The target was the archaeal large ribosomal subunit protein eL20.

Target sequence: MSEIKIFRIIGNYMKNHKKYLFRKEVRALKEENALEKVLSQITSIGIFRRQISIQEIKEITLDEAQNYLIKELSE

Starting antibody Fv, numbered sequentially along each chain: VH: EVQLQQSGAELVKPGASVKLSCTASGFTSTDRIIHWVKQRPEQGLEWIGRIETGSGKTRYDPKFQGKATITADTSSNSAYLQVSSLTSEDTAVYYCARQLGTTNILNYWGQGTSVTVSS VL: DIQMTQTTSSLSASLGDRVTISCRASQDISTSLNWYQQKPDGTVKLLIYYARILQSGVPSRFSGSGSGTDYSLTISNLEQEDVATYFCQQGYSSVVTFGGGTKLEIK

Here is the predicted structure of the unmutated complex.
Amino acid sequence: MSEIKIFRIIGNYMKNHKKYLFRKEVRALKEENALEKVLSQITSIGIFRRQISIQEIKEITLDEAQNYLIKELSE
Amino acid sequence: EVQLQQSGAELVKPGASVKLSCTASGFTSTDRIIHWVKQRPEQGLEWIGRIETGSGKTRYDPKFQGKATITADTSSNSAYLQVSSLTSEDTAVYYCARQLGTTNILNYWGQGTSVTVSS
Amino acid sequence: DIQMTQTTSSLSASLGDRVTISCRASQDISTSLNWYQQKPDGTVKLLIYYARILQSGVPSRFSGSGSGTDYSLTISNLEQEDVATYFCQQGYSSVVTFGGGTKLEIK
């Protein structure tokens, strides 16, 4: 359990009757931690957890990562 | 909207086989993990197994090994459960459910298919 | 196999009550514990995953807690729509198992 992994989390949240899609890539030791990071990022902008729908969680490789900061920090 | 639509109720004879379907809509990913769960009348939920629809890789509860066969067809976005050598113990509602992520979290469920095995 | 035990098979409570449903695993499952609601019509929905994370669309009066082998689901301010059977399920093992269920009724 010492290896840092990269997770891609895809979903949406509702705000002012509009649906906002998100795709977040985060570093974490395991999936539960990645979920908590993404949920916390979204709730920090005033969105309640019940408004957040998680559609997909996938462990990805460095080559699959599209977020520049994630690629930079993971090297 | 994510939805799992299951095939209709079945009335079948002992010794026969039945094949149930579960069709997904509203998903954007081609890779899915679909689980099958059995519930006998007035009883709890019993896991049968799962399939990774992209690879066809399966896993079963050992007590269903040889009894149940799970398959998938990516072109129709469907998973199937075949139950063979039917007996009265196979009378149940059968659910399909979609896995979220890499652990066995079942975040969307089909409506269930009732199978009645009658002599 | 990891056995999941819900010792209370049936629970009766009043509207507005706070109820707690317990679930015990035969071994440590590291918070890989999910809760499901099955309505009388057979409809099944995920409520809580990873012991405490609320599924989208689930009212905040539902909460989960626990670690190791002991877990619980709490429903605050009980409403008529909460009449259902509640199942815990471990996701830790490659062979999934469910608790026996706790049927909740309004008296």
């Amino acid at each position: 359990m010492s290896e840092i992994k990269i997770f891609r989390i895809i979903g949406n949240y509702m705000k002012n009757h509009k649906k906002y899609l998100f795709r977040k890539e985060v570093r974490a030791l395991k999936e539960e931690n990645a979920l908590e990071k993404v949920l916390s990022q979204i709730t920090s902008i005033g969105i309640f957890r019940r408004q957040i729908s998680i559609q997909e969680i996938k462990e990805i490789t460095l080559d699959e990562a599209q977020n520049y900061l994630i690629k930079e920090l993971s090297e | 909207e994510v939805q799992l639509q299951q095939s209709g109720a079945e009335l079948v004879k002992p010794g026969a086989s039945v094949k149930l379907s579960c069709t997904a809509s509203g998903f954007t990913s081609t890779d899915r993990i679909i689980h099958w769960v059995k519930q006998r009348p007035e009883q709890g939920l019993e896991w049968i197994g799962r399939i990774e629809t992209g690879s066809g890789k399966t896993r079963y509860d050992p007590k269903f090994q040889g009894k149940a066969t799970i398959t998938a067809d990516t072109s129709s976005n469907s998973a199937y459960l075949q139950v063979s050598s039917l007996t009265s113990e196979d009378t149940a509602v059968y659910y399909c459910a979609r896995q979220l992520g890499t652990t066995n979290i079942l975040n969307y469920w089909g409506q269930g298919t009732s199978v009645t095995v009658s002599s | 196999d990891i056995q999941m035990t819900q010792t209370t098979s049936s629970l009766s409570a009043s509207l507005g009550d706070r109820v707690t449903i317990s679930c015990r695993a035969s071994q440590d499952i590291s918070t890989s514990l999910n809760w499901y609601q099955q309505k009388p019509d057979g409809t099944v929905k995920l409520l809580i995953y990873y012991a405490r994370i609320l599924q989208s669309g689930v009212p905040s009066r539902f909460s989960g807690s626990g670690s190791g082998t002991d877990y619980s689901l709490t429903i605050s301010n009980l409403e008529q729509e909460d009449v259902a059977t509640y199942f815990c399920q471990q996701g830790y093992s490659s062979v999934v198992t469910f608790g026996g269920g706790t049927k909740l009724e309004i008296k």

All structures and binding effects described here were predicted by computation, and none was measured.

## Design 1: light-chain I53K

The light-chain I53K variant was predicted to bind far worse than the starting antibody, which remained the running best. The isoleucine, in CDR-L2, had only grazed target L39, yet with lysine the complex could not be modelled reliably. A charge may be unwelcome beside that leucine, though so slight a contact hardly explained so large a loss.

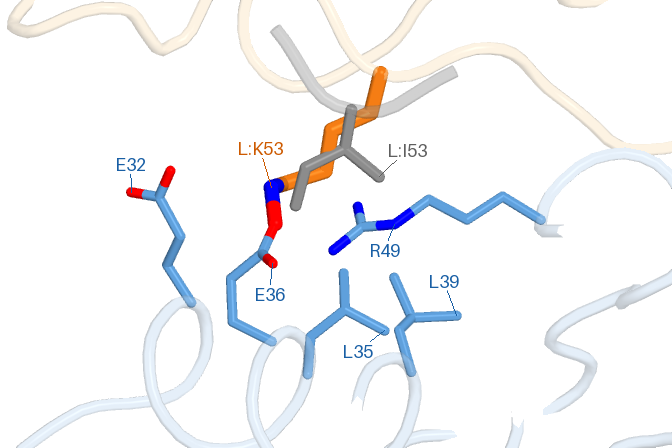
Light-chain I53K, with the old side chain in gray, the new one in orange, and target E32, L35, E36, L39 and R49 in blue. Throughout, dashed lines are the polar contacts of just the one model drawn; the text follows the consensus of the predictions, so the two can differ.

## Design 2: heavy-chain R98L + T102R

For heavy-chain R98L + T102R, computed binding was far weaker, and the pair was dropped. In CDR-H3, R98 had hydrogen-bonded to the backbone of target Q55, while T102 had bonded to target E31 through both backbone and side chain. The variant gave no trustworthy binding geometry. Leucine cannot replace arginine's hydrogen bond, but this design alone could not assign the loss to either mutation.

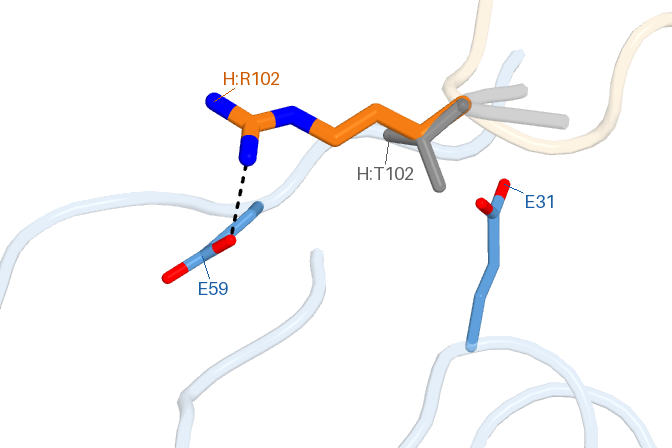
Heavy-chain T102R, shown with target E31 and E59.

## Design 3: heavy-chain T103G

Heavy-chain T103G made the antibody bind better in the prediction, and this became the running best. Threonine and glycine alike only brushed target E31, so the contacts did not explain the gain. Glycine may have let CDR-H3 adopt a less strained backbone.

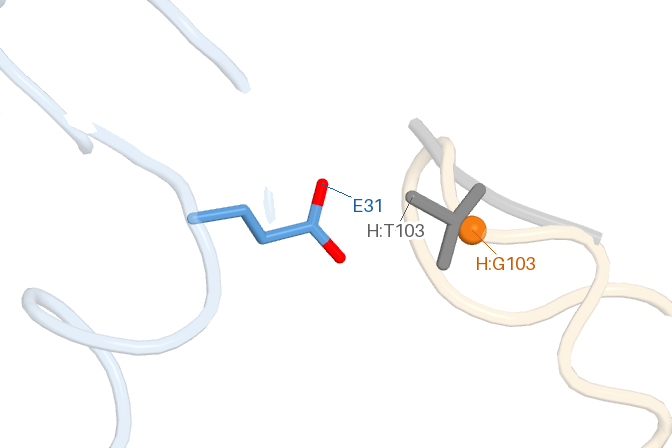
Heavy-chain T103G beside target E31.

## Design 4: heavy-chain T102R

Next to the running best, the heavy-chain T102R variant was predicted to bind about equally well, and it was not kept. Arginine preserved the backbone hydrogen bond to target E31 but lost threonine's side-chain bond. It gained a salt bridge to target E59 while approaching the positive target K5, and these effects plausibly cancelled. That pointed to heavy-chain R98L as the likelier problem in design 2, although the neighbouring residue had since changed.

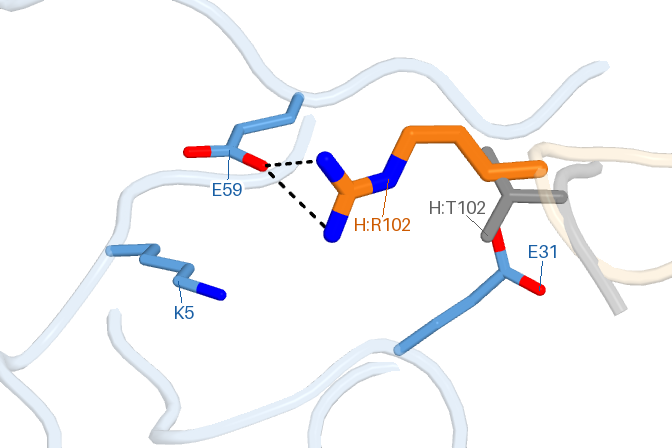
Heavy-chain T102R with target K5, E31 and E59.

## Design 5: heavy-chain L100Q

Heavy-chain L100Q came out as probably far looser than the running best in the model, and was discarded. This CDR-H3 leucine had rested against I54, E56 and I57 along a target strand, and with glutamine no dependable complex emerged. Glutamine is similar in size but polar, so the two target isoleucines likely needed a hydrophobic partner.

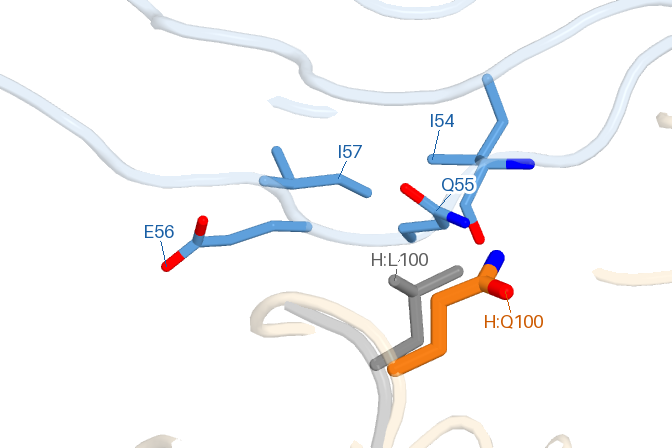
Heavy-chain L100Q laid onto the earlier design's pose, with target I54, Q55, E56 and I57.

## Design 6: light-chain I53L + S56D

With light-chain I53L + S56D, the antibody was predicted to hold the target less firmly, so the running best stood. Position 53 still lay against target L35, and position 56 against target S53, but their surroundings shifted. Light-chain Y49 picked up target L35, and both it and the backbone of light-chain L54 hydrogen-bonded to target R49. Meanwhile, light-chain G57 lost its backbone-to-backbone bond with target R50. The new contacts apparently did not pay for the rearrangement.

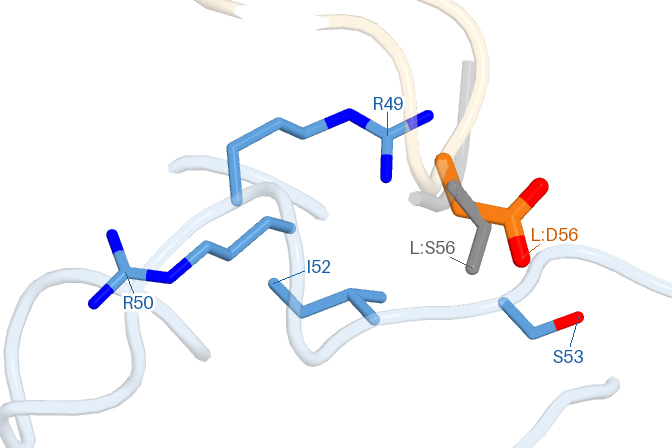
Light-chain S56D with target R49, R50, I52 and S53.

## Design 7: heavy-chain R32L + T102K

The heavy-chain R32L + T102K variant was predicted to bind better, and both mutations joined T103G in the running best. Position 32, in CDR-H1, made no lasting target contact as either residue. Lysine at 102 kept the backbone hydrogen bond to target E31 and gave up the side-chain one, while elsewhere heavy-chain E1 gained a salt bridge to target K19. A positive charge may suit the nearby target glutamates, or the leucine may have settled the loops, but the two effects could not be separated.

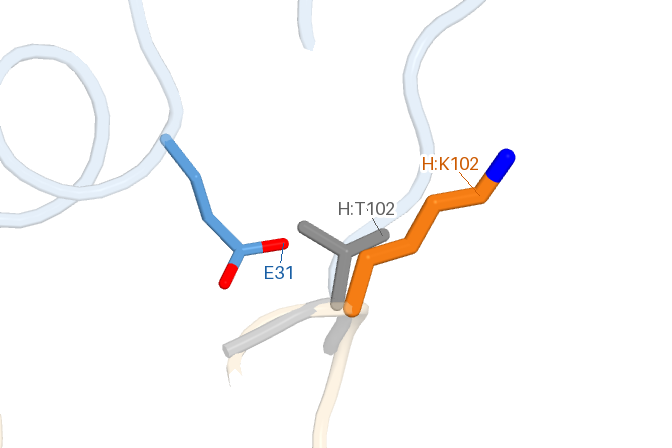
Heavy-chain T102K next to target E31.

## Design 8: heavy-chain S29N

Computed binding for heavy-chain S29N was essentially unaltered, and the serine stayed. It had made only glancing contact with target E56 from CDR-H1, and asparagine found no consistent partner. There was probably little to lose at this edge of the interface.

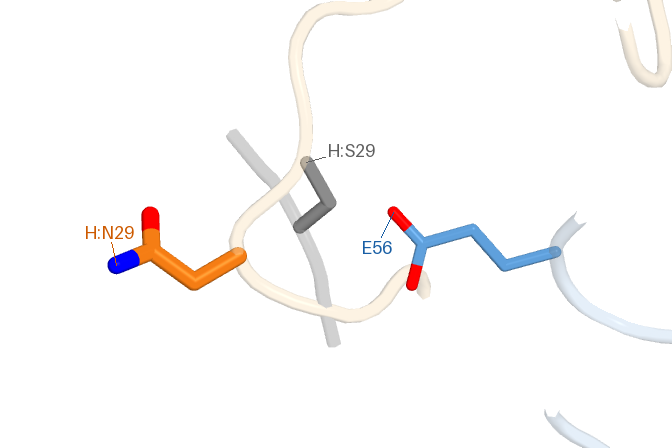
Heavy-chain S29N and target E56.

## Design 9: light-chain I53K

Light-chain I53K, now on the updated running best, made predicted binding far worse and was again dropped. Here the isoleucine had nestled against L35 and E36 on the target helix. Lysine formed a salt bridge with target E36 but came close to the positive target R49, and light-chain Y50 lost its packing against target E31. Repulsion and lost packing seemingly outweighed the salt bridge, which would also fit design 1.

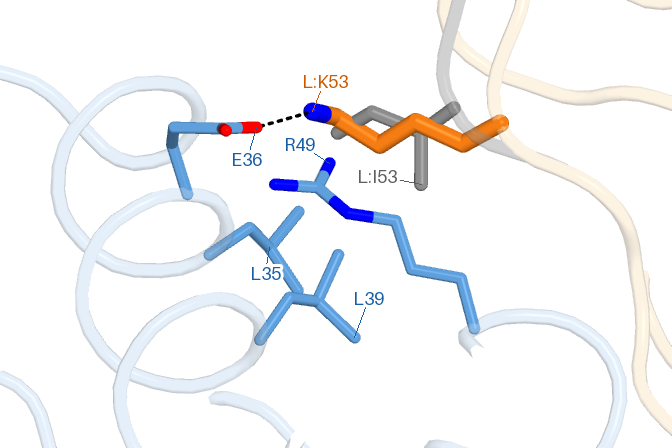
Light-chain I53K among target L35, E36, L39 and R49.

## Design 10: heavy-chain G101A

Compared with the running best, the heavy-chain G101A variant was predicted to bind far worse, so glycine was retained. It had only skimmed target E31 and I57, yet one added methyl group left the antibody without a convincing placement. Perhaps there was no room for a side chain, or CDR-H3 needed backbone angles that only glycine readily adopts.

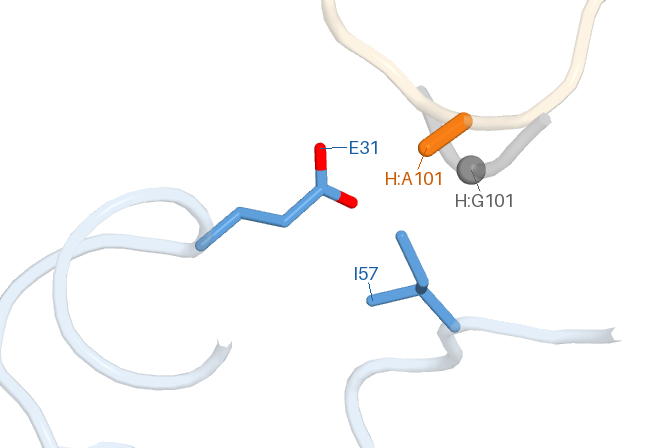
Heavy-chain G101A with target E31 and I57.

## Design 11: light-chain S56D

Light-chain S56D alone was probably indistinguishable from the running best in modelled binding, and was not carried forward. Aspartate sat against target S53 as serine had, with no evident benefit from its charge. This suggested that light-chain I53L, or the combination, had caused the loss in design 6, though the heavy chain differed between the two tests.

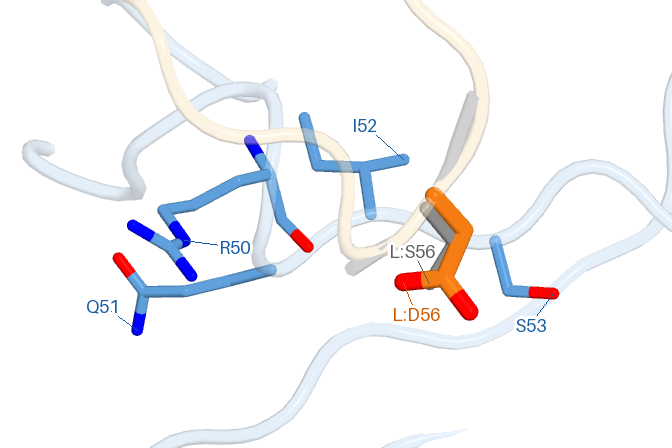
Light-chain S56D alongside target R50, Q51, I52 and S53.

## Design 12: heavy-chain N107Q

With heavy-chain N107Q, the antibody was predicted to hold the target more firmly, and it became the running best. The CDR-H3 asparagine had scarcely reached target I54, whereas glutamine hydrogen-bonded to that residue's backbone. The extra methylene presumably brought the same amide within range of the strand. The salt bridge from heavy-chain E1 to target K19 disappeared, so it seemed dispensable.

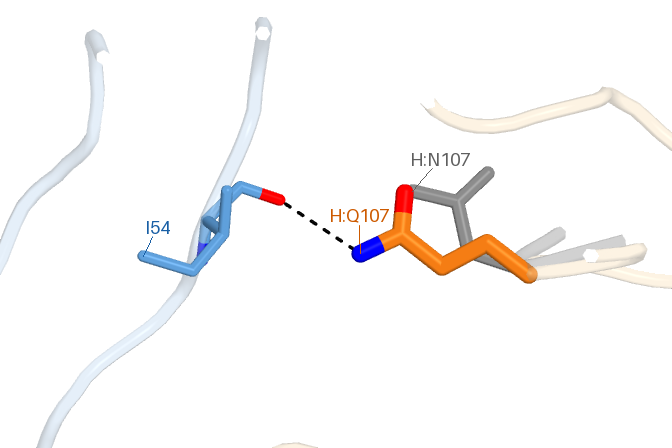
Heavy-chain N107Q beside target I54.

## Design 13: heavy-chain T28I + S29N

The heavy-chain T28I + S29N variant was expected to bind about the same, and neither mutation was kept. In CDR-H1, T28 had lightly touched target Q55 and E56, and S29 only the latter. Isoleucine now leaned on target I10 and Q55, and asparagine hydrogen-bonded to target E56. These added contacts brought no clear gain, perhaps because they merely replaced interactions with water.

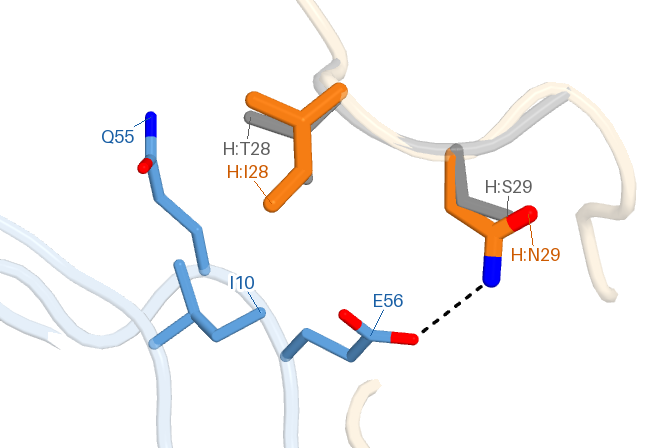
Heavy-chain T28I + S29N with target I10, Q55 and E56.

## Design 14: heavy-chain S29H + G101R

The computation for heavy-chain S29H + G101R gave far weaker binding, and the pair was set aside. The serine had made marginal contact with target E56, and the glycine with target E31 and I57; the variant could not be placed with any certainty. G101R was the likelier cause, since even alanine had been costly there, but histidine at 29 was not tested alone.

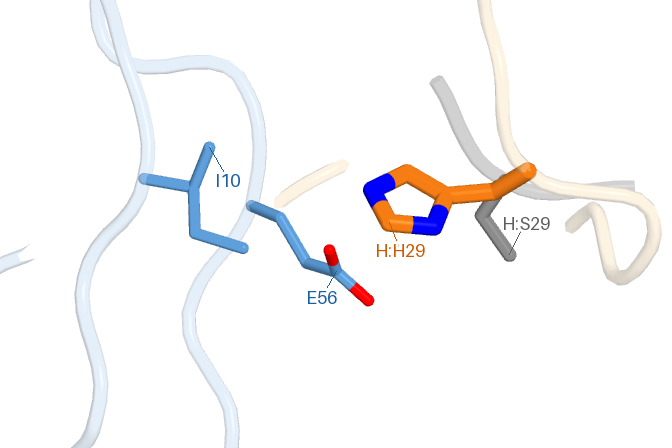
Heavy-chain S29H laid onto the earlier design's pose, with target I10 and E56.

## Design 15: light-chain Y50I

Light-chain Y50I made the modelled binding far worse, and tyrosine stayed. From CDR-L2 it had hydrogen-bonded to target E31 and spread across target E31, E32 and L35. Isoleucine kept only the contact with target E32, and light-chain Y49 also lost its hold on target L35. A shorter, branched side chain apparently could not stand in for the ring and its hydroxyl.

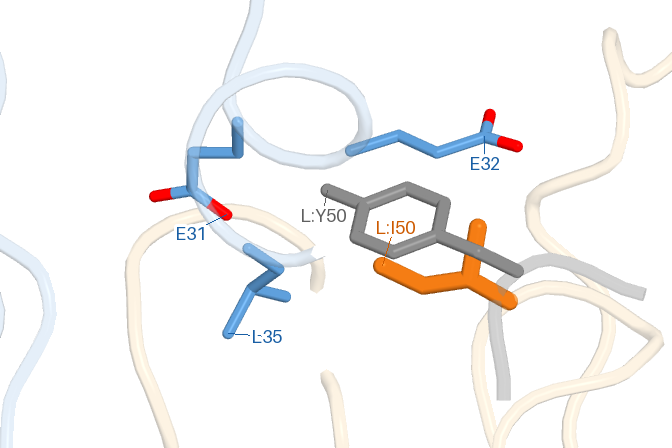
Light-chain Y50I with target E31, E32 and L35.

## The overall best and what the target favored

The overall best was design 12, carrying heavy-chain R32L + T102K + T103G + N107Q. It was predicted to bind far better than the start, with moderate confidence in the modelled interface.

Its sequence: VH: EVQLQQSGAELVKPGASVKLSCTASGFTSTDLIIHWVKQRPEQGLEWIGRIETGSGKTRYDPKFQGKATITADTSSNSAYLQVSSLTSEDTAVYYCARQLGKGNILQYWGQGTSVTVSS VL: DIQMTQTTSSLSASLGDRVTISCRASQDISTSLNWYQQKPDGTVKLLIYYARILQSGVPSRFSGSGSGTDYSLTISNLEQEDVATYFCQQGYSSVVTFGGGTKLEIK

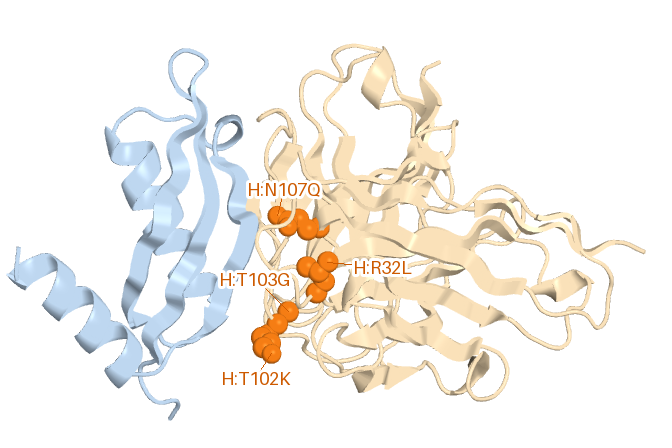
The whole final complex, with the target in pale blue, the antibody in pale orange and the side chains that differ from the start as orange spheres.

The predictions favored a binder that gripped both the target's I52–I57 strand and its E31–L39 helix. Along the strand, they favored hydrophobic heavy-chain L100 against the isoleucines, and polar side chains long enough to reach the target backbone: heavy-chain Q107 and probably R98. Glycine was preferred at heavy-chain 101 and 103, while 102 accepted threonine, arginine or lysine, each keeping the backbone bond to target E31.

On the helix, they favored aromatic light-chain Y50 and hydrophobic light-chain I53 around target L35. Light-chain Y49 shared that patch, light-chain T31 hydrogen-bonded to target E32, and light-chain S56 and G57 bonded to the backbone of target I52 and R50, respectively.

The predictions argued against lysine at light-chain 53, losing the tyrosine at light-chain 50, a polar residue at heavy-chain 100 and a side chain at heavy-chain 101. Extra CDR-H1 contacts at the rim offered no clear predicted advantage.